The target is a head-tail adaptor protein from Clostridium, or possibly one domain of it: MNDMKNRKINILHYVEYENELGETDKKLDYLVKNIWAYYRHATTKETQQAIIANTEVQAVFKINWRNDIDLDCIIEYNGKKYYITDIDDLEGYKSDLKITAYTKDNYNENN

The starting design is a minibinder of 94 residues: GLEPVVEEIVRYFRGEISARELVRRLAEFVRRGVVRNPDEVMRRLRAALEERGVRVSEVRLDRVHHLLIYMVYLAAHGRPIDPESLLERFLGFN

This is the structural model for those sequences.
Amino acid sequence: MNDMKNRKINILHYVEYENELGETDKKLDYLVKNIWAYYRHATTKETQQAIIANTEVQAVFKINWRNDIDLDCIIEYNGKKYYITDIDDLEGYKSDLKITAYTKDNYNENN
Amino acid sequence: GLEPVVEEIVRYFRGEISARELVRRLAEFVRRGVVRNPDEVMRRLRAALEERGVRVSEVRLDRVHHLLIYMVYLAAHGRPIDPESLLERFLGFN
Repeated sequence: MNDMKNRKINILHYVEYENELGETDKKLDYLVKNIWAYYRHATTKETQQAIIANTEVQAVFKINWRNDIDLDCIIEYNGKKYYITDIDDLEGYKSDLKITAYTKDNYNENN
Repeated sequence: GLEPVVEEIVRYFRGEISARELVRRLAEFVRRGVVRNPDEVMRRLRAALEERGVRVSEVRLDRVHHLLIYMVYLAAHGRPIDPESLLERFLGFN
């Protein structure tokens, strides 16, 4: 049993920019790239409460602690976007973050 | 069904209701169990937007999608949905 951080992920966040009309708008951009993470699929117990829609996929990531990740951030891993649903700082000692996230790639276009 | 849910989101994108009104109405749909599959809502929404000629950026669609995912997650885990706390995070523009 070990939570080896042997996968590389990117984390995206929304940033403000001024659009062509001079209005403040948002776009998705990288917060951090190529960080090491532990990755696994959610367990059966974890997915039972989240499998209300039968096709949802949840994953668990664990990364080194940082204070700039928020619930509207998105994890990019293996060509998929994972939308964060929970961030757990594991006892508050600033060692790791456990992130639960959901991928919608199963419903997007299969080109 | 999901038609009332899609209609509220279309009204939001058309500027007919505010972001605050949308978040409150979506939270109620989720609490009542009307919305269980955010991906299906978004699929129907995209079809409705295309049919009506309403253009919405992918960023705005993704933020609504993420909002629904999070609300359904909260409901599935028996946690309360507080629309006001989600408004700024998912639908706010500074």

The binder meets the target mainly through its fourth helix, which lies across strand residues including Tyr14, Lys26, Tyr83, Thr85 and Tyr102. Binder His66 hydrogen-bonds to the target backbone, while binder Asp62, Arg79 and Arg89 form salt bridges with target Lys104, Asp86 and Asp70, respectively.

Structures and binding changes alike are computed, not measured, and reflect how a structure prediction model rates each interface. Each mutant is built on and compared with the baseline, the best design so far.

Asp62Trp, in the fourth helix, is predicted to bind far more weakly than the starting design. The aspartate pairs with target Lys104, whereas the tryptophan mutant cannot be placed reliably on the target. Losing the charge and adding a bulky ring are both plausible causes.

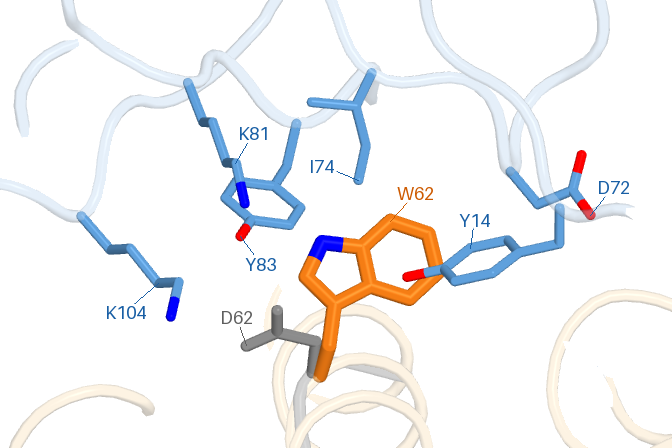
Asp62Trp laid onto the baseline pose, with the old side chain in gray, the new one in orange, and target residues including Tyr83 and Lys104 in blue. The close-ups each come from a single predicted structure, whose polar contacts are dashed; a bond that most other predictions lack is treated as absent in the text.

Arg63Ile, one residue along, brings a large predicted loss. Both side chains lie against target Tyr14 and Lys26, and isoleucine removes a positive charge near that lysine. Elsewhere, binder Phe90 and Phe93 gain contacts while Arg89 loses target Leu71. Relieving the repulsion is evidently not enough, perhaps because a hydrophobic group suits these charged surroundings poorly.

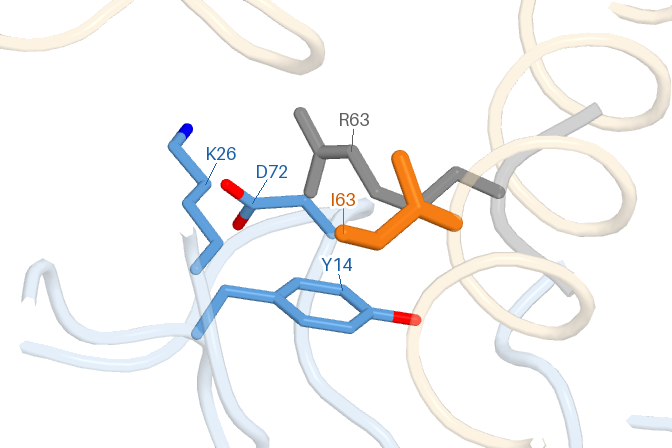
Arg63Ile with target Tyr14, Lys26 and Asp72.

With Leu45Val, in the third helix, predicted affinity rises, and this mutant becomes the baseline. Neither side chain keeps a contact with the target, although binder His77 gains a hydrogen bond to the backbone of target Glu46. The effect appears indirect, possibly through the way the binder's helices fit together.

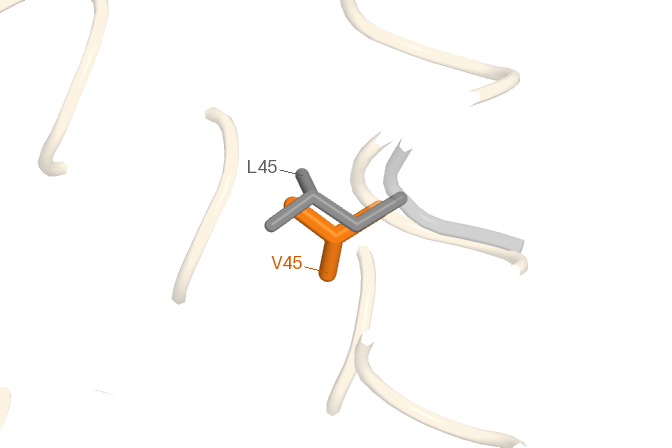
Leu45Val, with no target residue near enough to draw.

Tyr73Leu/Phe90Tyr is much less likely to bind, by the model. In the baseline, Tyr73 of the fourth helix rests on target Thr85 and Asp86, and the loop residue Phe90 meets target Asp72. One mutation removes an aromatic ring and the other adds a hydroxyl. No dependable complex emerges, and their effects cannot be separated.

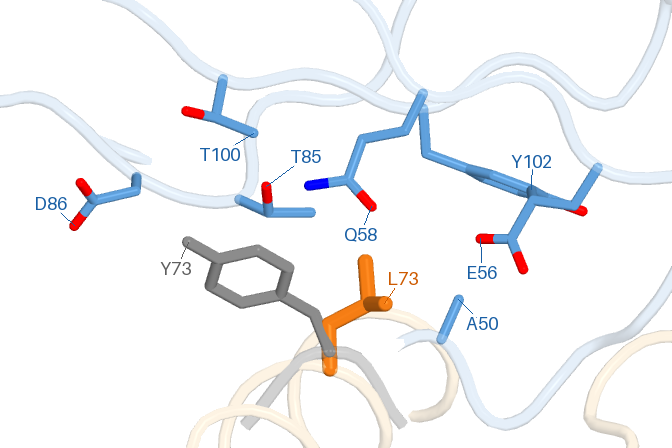
Tyr73Leu with target residues including Thr85, Asp86 and Tyr102.

Tyr70Val, in the fourth helix, is predicted to bind more tightly and is carried forward. Tyrosine sits against target Leu71 and Thr85, while valine only grazes target Ile84 and Thr85. However, binder Tyr73 gains a hydrogen bond to target Asp86, and binder Ala76 and Phe90 pick up target Ala50 and Leu71. A smaller side chain may let its neighbors settle closer.

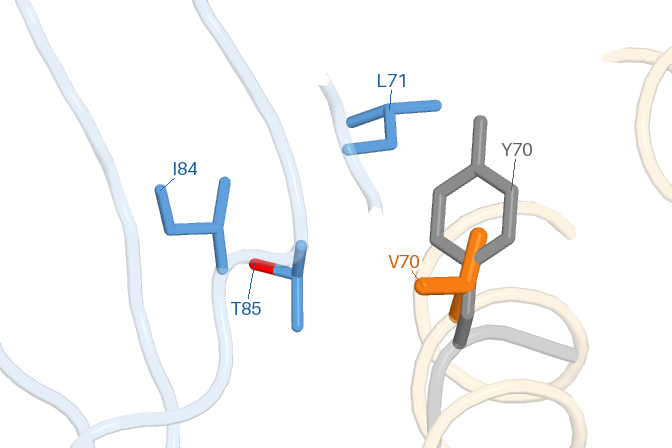
Tyr70Val beside target Leu71, Ile84 and Thr85.

Asp39Val, in the third helix, ranks lower than the new baseline. Aspartate touches target Tyr102 and hydrogen-bonds to it, whereas valine merely brushes target Lys104. A hydrocarbon side chain cannot accept that hydrogen bond, which may account for the loss.

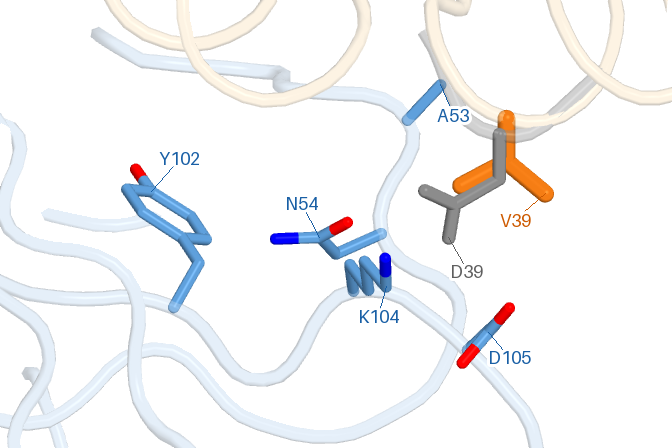
Asp39Val with target residues including Tyr102 and Lys104.

Predicted affinity falls sharply with Asp39Glu/Arg79Glu. Binder Glu39 keeps the hydrogen bond to target Tyr102, though not the packing. Target Asp86 loses both its salt bridge with the binder's loop residue 79 and its hydrogen bond with binder Tyr73. Reversing the charge opposite an aspartate seems the likelier cause, but neither mutation is tested alone.

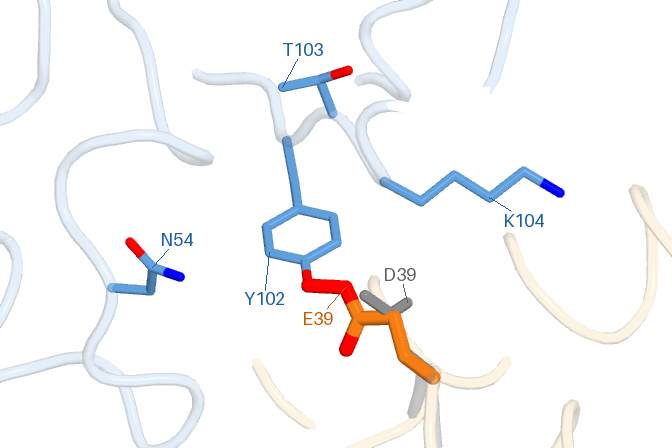
Asp39Glu with target Asn54, Tyr102, Thr103 and Lys104.

Arg63Gln is predicted to bind more weakly. In this baseline, the arginine lies near target Lys26 but also forms a salt bridge with target Asp72. Glutamine preserves the contact with target Tyr14 and gives up both charge interactions. The lost bridge may outweigh the relief from repulsion.

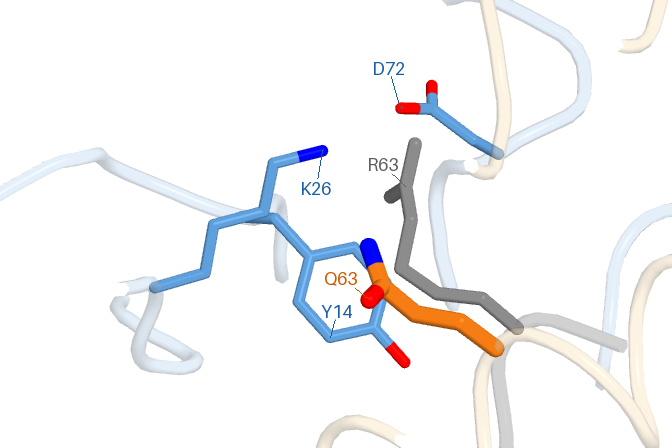
Arg63Gln among target Tyr14, Lys26 and Asp72.

Arg89Ser, in the fifth helix, ranks far lower. Arginine lies along target Asp70 and Leu71 and pairs its charge with the aspartate. Serine is neutral and probably too short to reach either, and the model finds no convincing placement for the mutant.

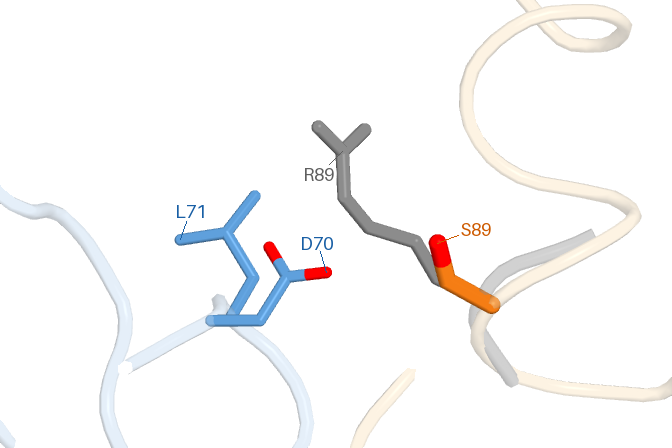
Arg89Ser laid onto the baseline pose, with target Asp70 and Leu71.

Ala76Thr, late in the fourth helix, leaves predicted affinity essentially unchanged, so alanine stays. Threonine keeps the contact with target Ala50 and adds one with target Gln49. There seems to be room for a slightly larger group, but an extra contact does not by itself improve a design.

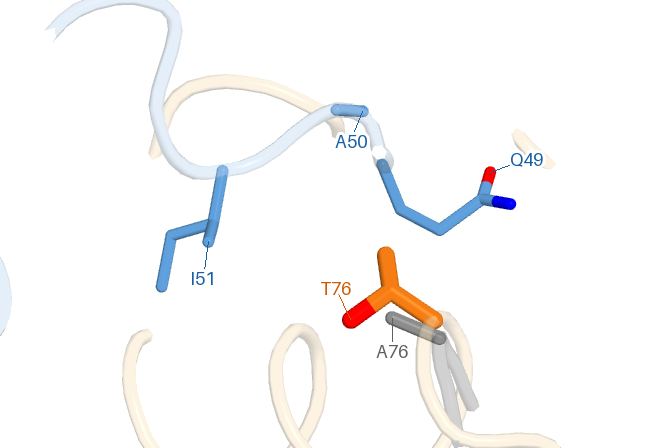
Ala76Thr next to target Gln49, Ala50 and Ile51.

For Asp39Tyr/His66Phe, the predicted loss is large. In the baseline, binder Asp39 bonds to target Tyr102, and binder His66 sits against target Asp72 and Tyr83 while hydrogen-bonding to the backbone at Leu71 and Ile84. The mutant has no reliable pose. Phenylalanine lacks the ring nitrogens needed for those backbone bonds, a plausible cause, although the bulky tyrosine may contribute.

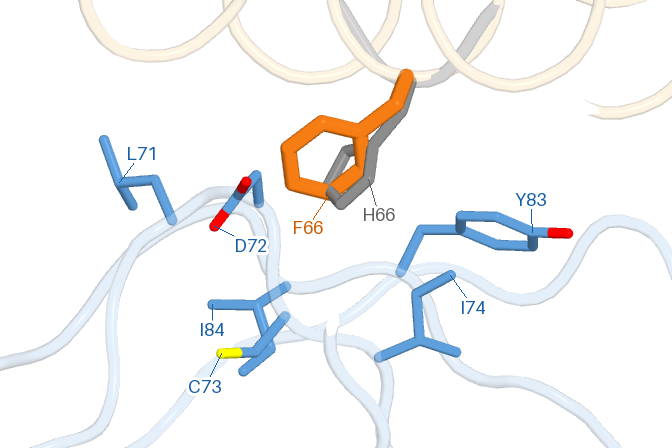
His66Phe laid onto the baseline pose, with target residues including Leu71, Tyr83 and Ile84.

By the model, Arg89Tyr is far less likely to bind. The bound arrangement becomes uncertain, and tyrosine has no positive charge to offer target Asp70. Since a small and a large neutral residue fare alike, this position probably depends on the salt bridge more than on bulk.

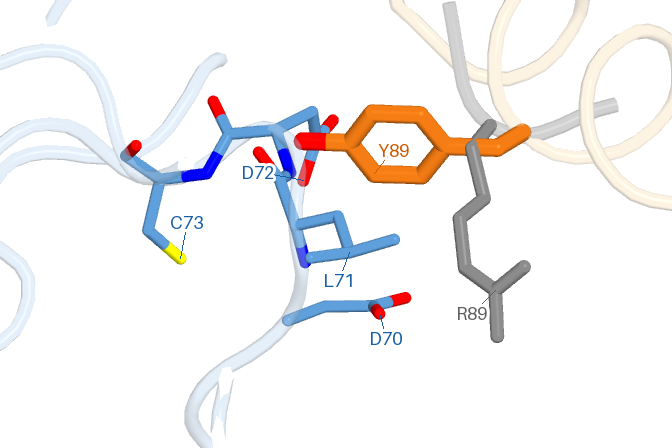
Arg89Tyr laid onto the baseline pose, with target Asp70, Leu71, Asp72 and Cys73.

Arg63Tyr is predicted to bind much more weakly. The ring contacts target Tyr14 and Lys26, but the bridge to target Asp72 disappears. Farther away, binder Tyr73 loses its hydrogen bond, and binder Asp39 and Ala76 lose packing. With isoleucine and tyrosine both costing more than glutamine, the position appears to prefer a flexible, charged side chain.

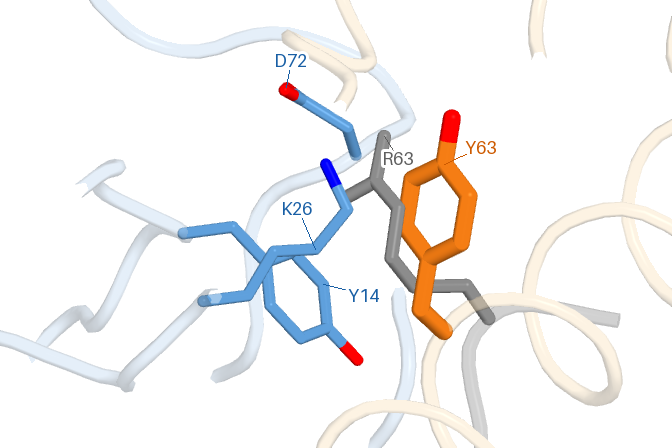
Arg63Tyr with target Tyr14, Lys26 and Asp72.

Arg36Ala/Tyr73His ranks far below the baseline. The binder's loop residue Arg36 leans on target Ile51, which alanine scarcely reaches. Binder His73 still contacts target Thr85 and Asp86 and adds Thr100, but its hydrogen bond goes to Thr85 instead of Asp86. Binder Ala76 also loses target Ala50. Tyrosine's longer reach may matter, though the paired mutation leaves this open.

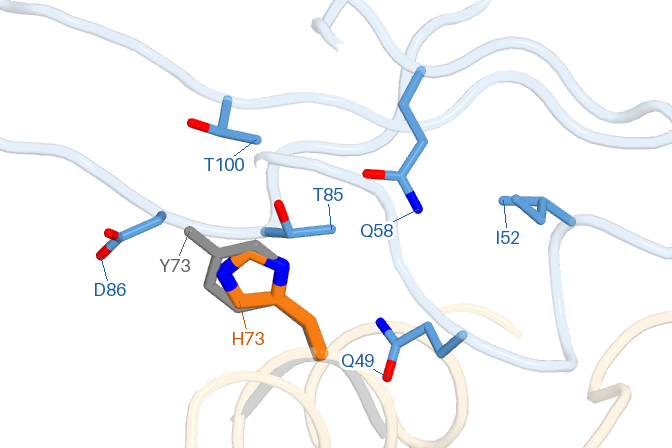
Tyr73His with target residues including Thr85, Asp86 and Thr100.

His66Tyr/Arg79Trp gives a steep fall in predicted affinity. It replaces both the histidine that bonds to the target backbone and the arginine that pairs with target Asp86, and the model cannot settle on a complex. The bulky aromatic replacements probably reproduce neither interaction, and either could be responsible.

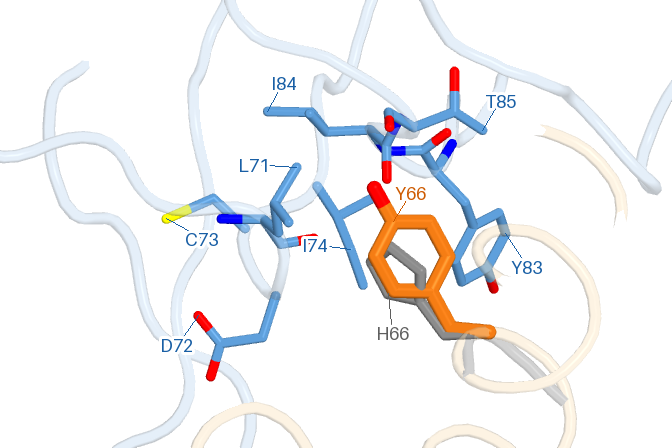
His66Tyr laid onto the baseline pose, with target residues including Leu71, Tyr83 and Ile84.

Asp39Asn/Ala76Arg is a predicted loss. Binder residue 39 leaves target Tyr102 for Lys104 and Tyr107, while residue 76 trades target Ala50 for glancing contacts with Thr47, Gln48 and Gln49. The binder shifts on the target, perhaps to accommodate the long arginine or because the bond to Tyr102 is gone.

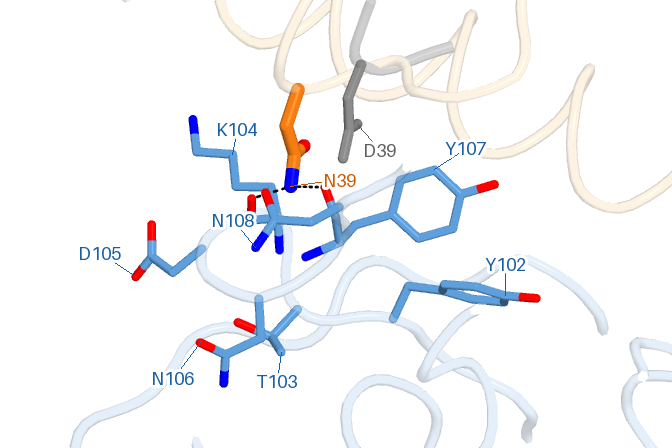
Asp39Asn with target residues including Tyr102, Lys104 and Tyr107.

Arg63Glu/Ile69Leu, both in the fourth helix, is a predicted gain, and the pair joins the baseline. Glu63 stays against target Tyr14 and forms a salt bridge with target Lys26 in place of arginine's bridge to Asp72. Leu69, like isoleucine, rests on target Tyr102. Binder Ser57 gains a hydrogen bond to target Asp25, and binder Val59 reaches target Lys27 and Leu28, though Arg89 loses target Leu71. Turning repulsion into attraction is an appealing explanation, but the leucine may share the credit.

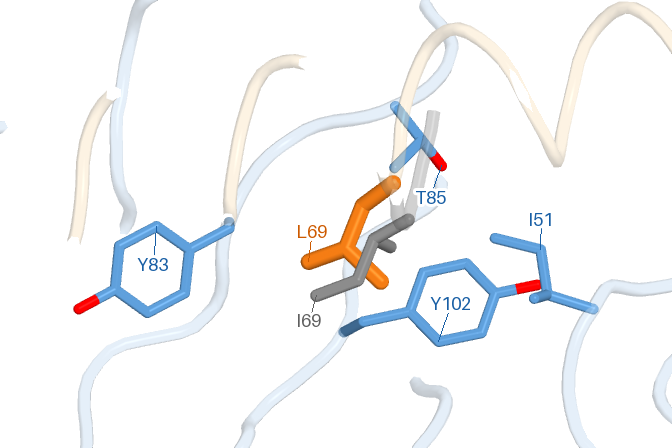
Ile69Leu with target Ile51, Tyr83, Thr85 and Tyr102.

Arg36Gln ranks about level with the baseline and is not kept. In this baseline the loop arginine only skims target Ile51, and glutamine makes similarly faint contact with target Ile51 and Ile52. Neither appears to contribute much to the interface.

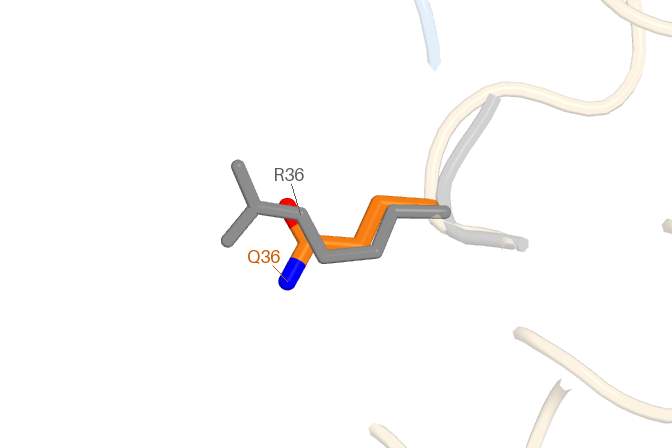
Arg36Gln, with no target residue near enough to draw.

The best design overall is Leu45Val/Arg63Glu/Ile69Leu/Tyr70Val: GLEPVVEEIVRYFRGEISARELVRRLAEFVRRGVVRNPDEVMRRVRAALEERGVRVSEVRLDEVHHLLLVMVYLAAHGRPIDPESLLERFLGFN

It is predicted to bind far more tightly than the starting design, and the model is confident in its interface.

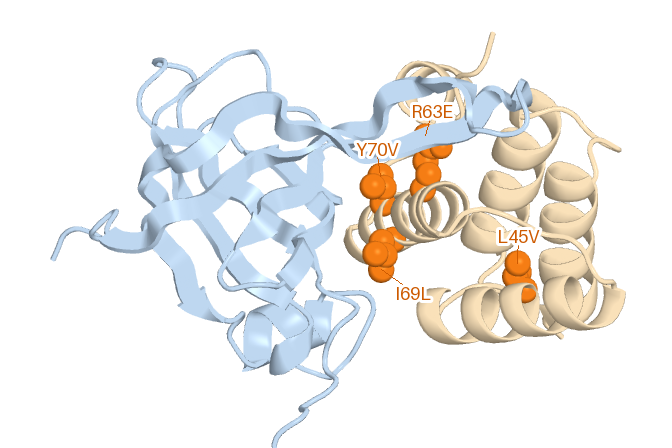
The whole final complex, with the target in pale blue, the binder in pale orange, and side chains that differ from the start as orange spheres.

Against this target, the predictions favor a helix laid across the strands, with well-placed polar rings. Binder His66 hydrogen-bonds to the target backbone at Leu71 and Ile84, and binder Tyr73 covers target Thr85 while bonding to Asp86. Every replacement of either ranks far lower, although each comes with a second mutation.

They also favor matched charges around those rings: acidic residues at binder positions 62 and 63 facing target Lys104 and Lys26, and arginines at 79 and 89 facing target Asp86 and Asp70. Single mutants support Asp62 and Arg89 directly, while the case for Glu63 and Arg79 rests on double mutants. Aspartate remains the preferred residue at binder position 39, even though it has no steady target contact in the final complex.

Elsewhere on the binder, modest aliphatic side chains suit the model: valine over tyrosine at 70, leucine or isoleucine at 69 against target Tyr102, and valine at 45, away from the interface. Position 76 accepts alanine or threonine, and position 36 arginine or glutamine. The changes to avoid, by these predictions, are trading a salt bridge for bulk, putting a hydrophobic or aromatic residue at 63, and pointing an acidic side chain at target Asp86.